Shaping a nanobody against a Pasteurellaceae single-stranded DNA-binding protein

A leucine sits fifth from the end of the target chain, in a helical stretch that it shares with a phenylalanine. The chain comes from a Pasteurellaceae single-stranded DNA-binding protein and may represent just one domain.

Target sequence: MSNQNLEQYLLKVQIFPTSRIDERSGISEKNGKEWFIRTQEAYIDLSGQFPVQVKIPLGRDQVPYGAGHYYLGIFL

Starting nanobody (VHH): QVQLVESGGGLVQAGGSLRLSCAASGSTSGINSMGWYRQAPGKQRELVAAIIFGPNLVYADSVKGRFTLSRDNAKNTVYLQMNSLKPEDTAVYYCNVGTRNPYWGQGTQVTVSS

Predicted complex (target, then binder):
Amino acid sequence: MSNQNLEQYLLKVQIFPTSRIDERSGISEKNGKEWFIRTQEAYIDLSGQFPVQVKIPLGRDQVPYGAGHYYLGIFL
Amino acid sequence: QVQLVESGGGLVQAGGSLRLSCAASGSTSGINSMGWYRQAPGKQRELVAAIIFGPNLVYADSVKGRFTLSRDNAKNTVYLQMNSLKPEDTAVYYCNVGTRNPYWGQGTQVTVSS
Repeated sequence: MSNQNLEQYLLKVQIFPTSRIDERSGISEKNGKEWFIRTQEAYIDLSGQFPVQVKIPLGRDQVPYGAGHYYLGIFL
Repeated sequence: QVQLVESGGGLVQAGGSLRLSCAASGSTSGINSMGWYRQAPGKQRELVAAIIFGPNLVYADSVKGRFTLSRDNAKNTVYLQMNSLKPEDTAVYYCNVGTRNPYWGQGTQVTVSS
């Protein structure tokens, strides 16, 4: 009863070999500071629903995640 | 090493509203997701809503248009606004916070009477 395996409820993330990497940057007009955004396309698998696209933030020099299946909460 | 404080559950009439909150504290620098699951008696725990990787909002189909998840990043807190509540929404609602390890709250009872 109280010994349920809660890991089975973790959201599943899929990254395809064709997942896009988006990178944008600029200079803020308000304070003149550089801004930078880098993201990797991925999908959350929801039972009984179409997968939901999400964007994984990446650091400027971070190697993108490889294609494959991941669980949110263990996802690097 | 993450502590969760849940609040906002209770008893409400059908058609009513409740707002749940979940504040995360402790080692919060690695949080990549925050959200809510629910479990009704005799049923499996299911996702209700989550904010994932910061900007990505995910809702179960059964709550879309009625529930709204929002976040206060300064407080590491998420809020679930539940409108147009139905008896079918009766469940224990669990806060979930994802880092390298998942953390779960103790749960808060939401009961919707007709």

Every structure and outcome here is a model's prediction, and none was tested in an experiment. A script chose the mutations, making each mutant from the best design so far, the template. The first template had no reliably predicted position on the target. Residues are numbered sequentially along each chain, without an antibody numbering scheme.

1. Owing to S to D at position 33 (CDR1), F to H at 53 (CDR2), and T to L at 99 and R to K at 100 (CDR3), the predicted complex weakened. Neither mutant nor template docked convincingly, so no contact could explain the loss. The starting design remained the template.

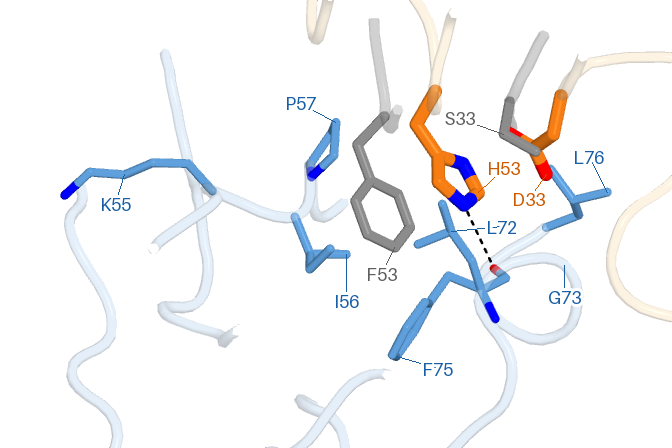
Binder positions 53 (F to H) and 33 (S to D) with target I56, L72 and F75, showing old side chains in gray, new ones in orange and target residues in blue. Each close-up shows one of several predicted models, with close polar atoms joined by dashes; the text goes by what most predictions agree on, which may be fewer bonds.

2. With S to V at position 33, I to E at 52 and N to S at 56 (both CDR2), and T to S at 99 introduced, the computed affinity fell. E52 put a charge where a hydrocarbon side chain had been, but without a dependable pose its effect could not be judged. The mutant was dropped.

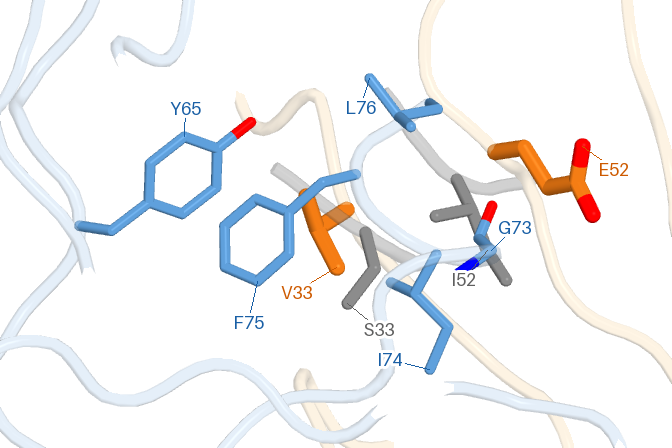
I to E at binder position 52 and S to V at 33 with target Y65, F75 and L76, the old binder overlaid on the new pose.

3. For the mutant with T to V at position 99 and R to L at 100, predicted binding deteriorated. Both mutations made CDR3 more hydrophobic, yet the nanobody still found no clear place on the target. Neither was kept.

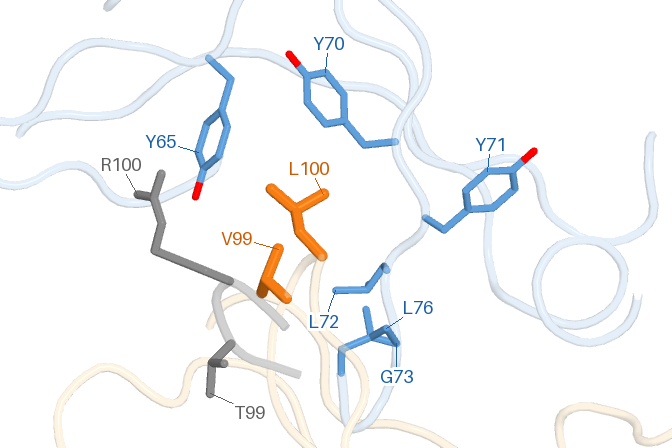
R to L at binder position 100 and T to V at 99 with target Y70, Y71 and L72, the old binder overlaid on the new pose.

4. After N to Y at position 32 (CDR1) and R to N at 100, the binder was expected to hold on about as tightly as the template did. A pose did emerge, with Y32 resting against target L72 and G73 and hydrogen bonding to their backbone, while N100 only grazed G73. These contacts brought no clear gain, and the template stayed.

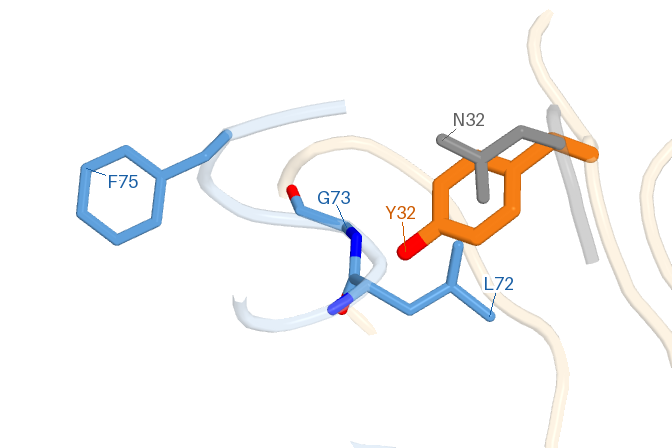
N to Y at binder position 32, with target L72, G73 and F75.

5. Introducing I to W at position 52, F to L at 53 and Y to N at 59 (all CDR2), along with P to Y at 102 (CDR3), lowered the predicted affinity. Rearranging the aromatic side chains produced no trustworthy interface from which to read a cause. The mutant was set aside.

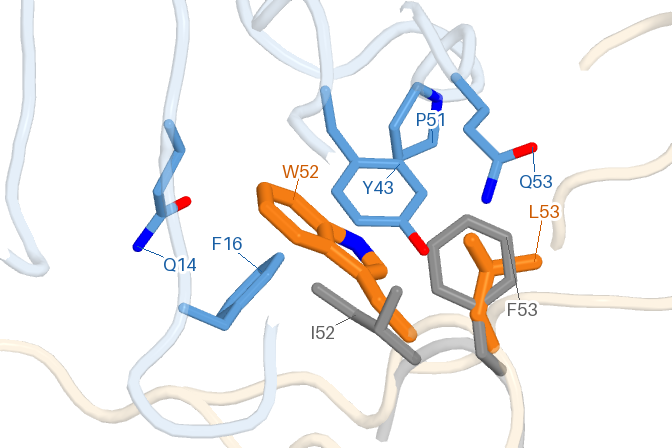
F to L at binder position 53 and I to W at 52 with target F16, Y43 and P51, the old binder overlaid on the new pose.

6. Owing to N to P at position 56 and P to K at 102, the modelled complex weakened. Moving a proline from CDR3 to CDR2 could have changed the shape of both loops, but the docking remained too uncertain to say. The template was unchanged.

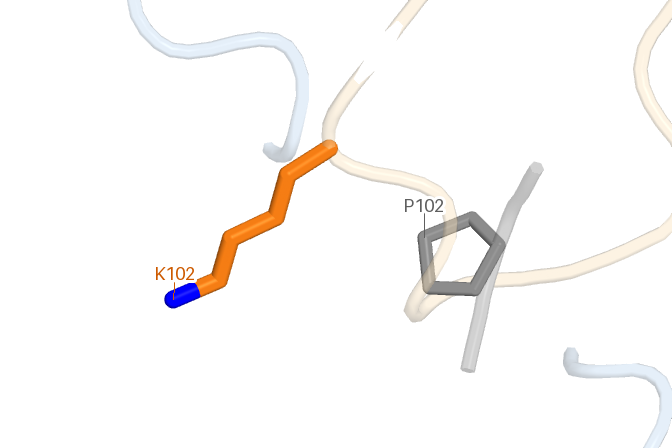
P to K at binder position 102, the old binder overlaid on the new pose, with no target residue close enough to draw.

7. With S to N at position 33 and N to S at 101 (CDR3) introduced, the predicted affinity rose. The nanobody now had a defined pose in which N33 lay against L76, the target's last residue, while S101 made no lasting contact. The longer side chain at 33 may have helped, although neither mutation was tried alone. This mutant became the template.

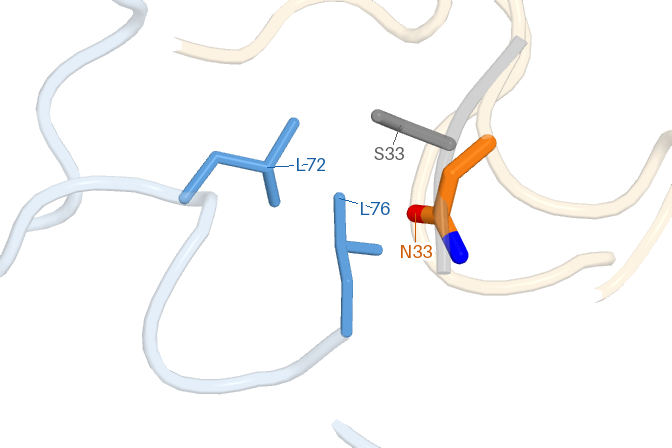
S to N at binder position 33, with target L72 and L76.

8. For the mutant with M to R at position 34 (CDR1), P to E at 55 (CDR2), T to A at 99 and P to A at 102, predicted binding improved. Positions 34, 55 and 102 had no steady hold on the target before or after, and A99 merely brushed target L76, where T99 had packed. The nanobody shifted, taking N33 off target L76 and bringing its framework residue L47 against target L46. Removing two prolines may have let the loops settle differently, but the mutated residues' own contacts did not explain the gain. All four mutations were carried forward.

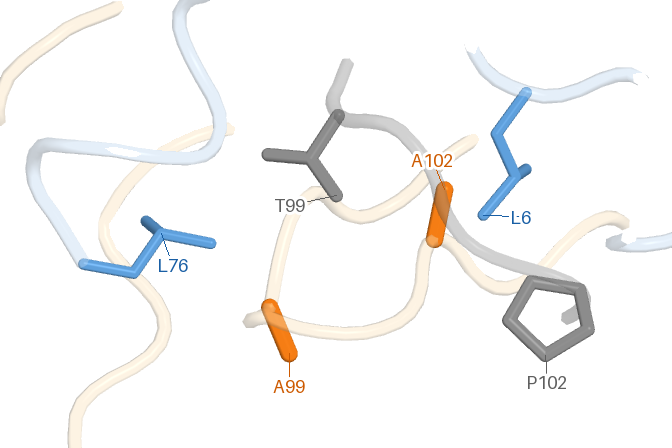
T to A at binder position 99 and P to A at 102 with target L6 and L76, the old binder overlaid on the new pose.

9. After N to I at position 33, I to L at 52, F to Y at 53 and A to L at 102, the binder was predicted to hold on far more loosely than the template did. In the template, N33 had touched target L72, I52 had nestled against target L11, I44 and L72, and F53 had lain among target V54, I56, P57, L72 and F75. The mutant had no reliable pose. Three mutations met around the same target leucine, so even modest changes of shape may have spoiled the fit. None was kept.

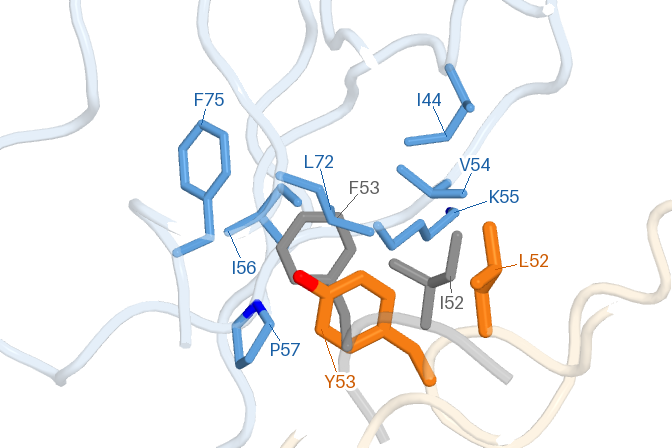
F to Y at binder position 53 and I to L at 52, with target I44, I56, L72 and F75.

10. Introducing F to Y at position 53 and Y to Q at 59 sharply lowered the computed affinity. The defined pose vanished, and with it the packing of F53 and a backbone hydrogen bond from Y59 to target Q49. Tyrosine's hydroxyl would plausibly sit badly among the nonpolar target residues around F53, though Q59 may also have contributed. The template stood.

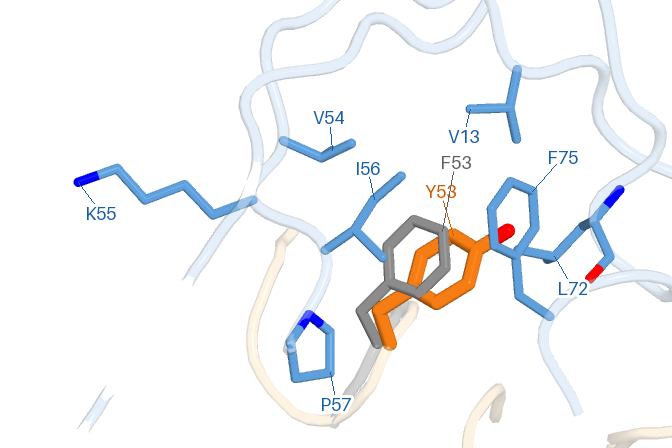
F to Y at binder position 53 with target V13, I56, L72 and F75, the mutant overlaid on the earlier design's pose.

11. Owing to F to I at position 53 alone, the predicted complex weakened greatly. The nanobody again lost its defined position, even though isoleucine is thoroughly hydrophobic. F53 had bridged target strand residues V54, I56 and P57 and helical residues L72 and F75, a span that probably called for its broad, flat ring. F53 was retained.

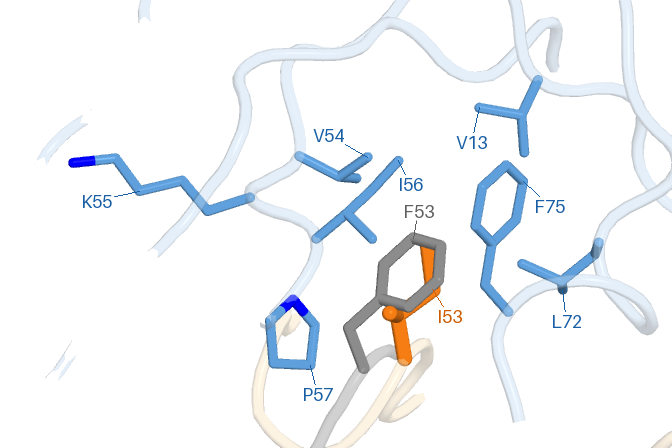
F to I at binder position 53, with target V54, I56, P57, L72 and F75.

12. With N to L at position 32, N to L at 33 and G to I at 98 (CDR3) introduced, the modelled affinity rose. N32 had made no steady contact, whereas L32 settled against target L72, F75 and L76, and L33 kept the contact with target L72. I98 reached target Q8, Y9 and L76, where glycine had only skimmed L76. As the pose shifted, binder Y37 and W104 met target Q8, and W104 hydrogen bonded to target N5. Binder L47 left target L11, and I52 left target I44. Covering the target's hydrophobic end with nonpolar side chains probably drove the gain, and the three mutations entered the template together.

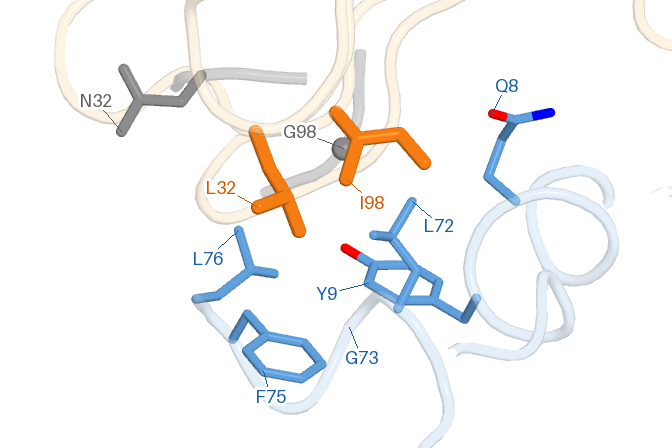
G to I at binder position 98 and N to L at 32, with target Y9, L72, F75 and L76.

13. For the mutant with only L to I at position 33, predicted binding deteriorated severely. I33 still touched target L72, but the nanobody moved. Binder I52 picked up target L46 and V54, while Y37 lost target Q8, and both Y59 and D61 lost their backbone hydrogen bonds to target Q49. Isoleucine branches closer to the backbone than leucine, which may have been enough to tilt the interface. L33 stayed.

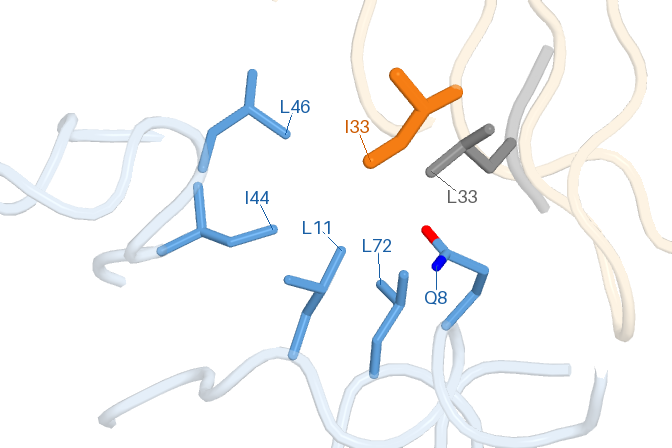
L to I at binder position 33, with target L11, I44, L46 and L72.

14. After L to M at position 32, I to K at 98 and A to P at 99, the binder was expected to hold on more loosely than the template did. M32 kept target L72 but let go of F75 and L76. K98 traded the packing of I98 for a hydrogen bond to the backbone of target Y9, and P99 leaned on target G73, where A99 had grazed Y9 and L76. Binder I52 regained target I44, but F53 lost target F75, and the Y37–Q8 and W104–N5 links to the target went too. The new contacts apparently could not repay the lost hydrophobic cover, and the mutant was dropped.

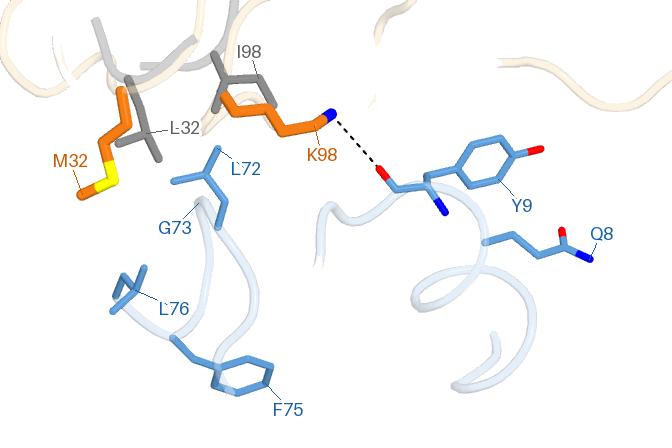
L to M at binder position 32 and I to K at 98, with target Y9, L72, F75 and L76.

15. Introducing F to L at position 53 and N to M at 56 cut the predicted affinity drastically, leaving no credible pose. N56 had lain along target V54 and K55 and hydrogen bonded to the K55 backbone, a job that methionine's side chain is poorly suited to. Leucine also lacked the ring of F53. Either loss could have been responsible, and neither mutation was kept.

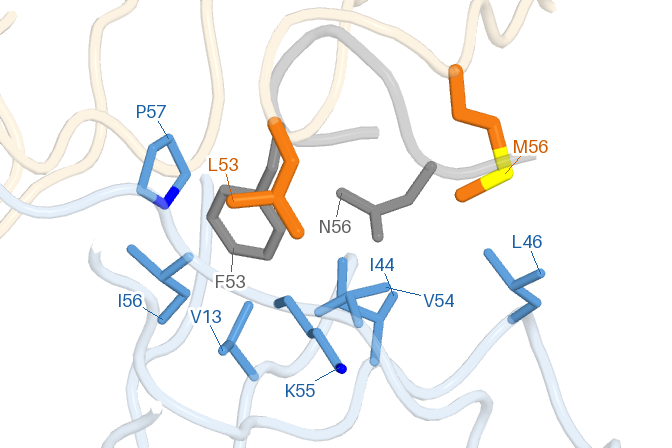
F to L at binder position 53 and N to M at 56, with target V54, K55, I56 and P57.

16. Owing to N to G at position 96 (CDR3) and I to Y at 98, the modelled complex stayed about as stable as before. G96 gave up the contact N96 had made with target Q8, and binder W104 lost its hydrogen bond to target N5. Y98 kept target L76 but exchanged Q8 and Y9 for L72 and G73. Its ring may have made up for those losses, but the template was not replaced.

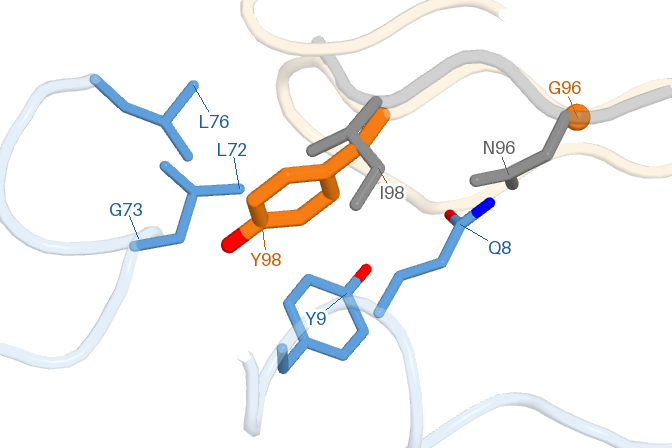
I to Y at binder position 98 and N to G at 96, with target Q8, Y9, L72 and L76.

17. With I to P at position 31 (CDR1) introduced, the predicted affinity rose. Neither residue made steady contact with the target, so the effect was presumably indirect, with proline perhaps stiffening the loop just ahead of L32 and L33. Binder L47 regained target L11, I52 regained target I44, and F53 reached target V13. Meanwhile Y37 and I98 left target Q8, and W104 lost its bond to target N5. The mutation was kept.

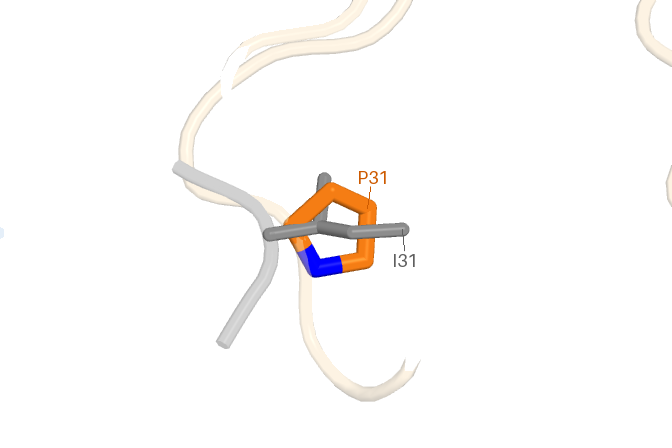
I to P at binder position 31, with no target residue close enough to draw.

That last mutant was the best design overall, with a confidently modelled interface and far better predicted binding than the start. It carried P31, L32, L33, R34, E55, I98, A99, S101 and A102.

Final nanobody: QVQLVESGGGLVQAGGSLRLSCAASGSTSGPLLRGWYRQAPGKQRELVAAIIFGENLVYADSVKGRFTLSRDNAKNTVYLQMNSLKPEDTAVYYCNVIARSAYWGQGTQVTVSS

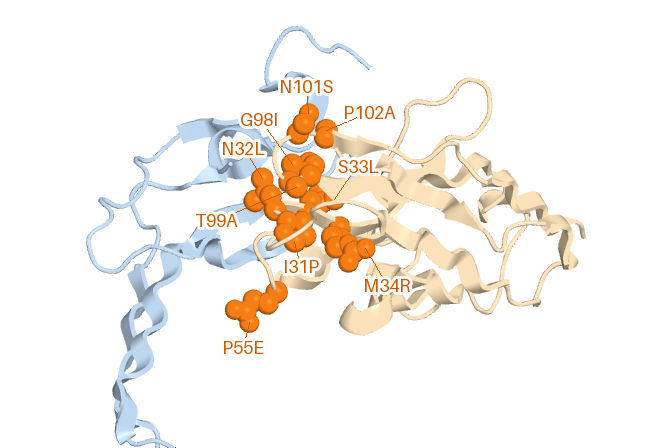
The whole final complex, with the target in pale blue, the binder in pale orange and the side chains that differ from the start as orange spheres.

For this target, the predictions favored close hydrophobic packing around L72, which binder L32, L33, I52 and F53 all touched. They favored phenylalanine at 53, reaching from target V13, V54, I56 and P57 across to L72 and F75. Leucine suited 32 and 33, helped by a proline just before them, and a bulky, largely nonpolar residue at 98 covered target L76. Aliphatic side chains extended the patch, with binder I52 on target I44, L47 on target L11 and L46, and V58 on target V52. Polar residues supplied the hydrogen bonds, from binder N56 to the backbone of target K55 and from binder D61 to target Q49.

The clearest things to avoid, each predicted to be very costly on its own, were isoleucine at 53 and isoleucine at 33. Every other replacement of F53 also came in a poorer mutant, as did every replacement of I52 or N56 and the lysine at 98, though always alongside other mutations. Contacts with target N5 and Q8 appeared dispensable. Hydrophobicity alone was not enough in these models, which also favored side chains shaped to fit around target L72.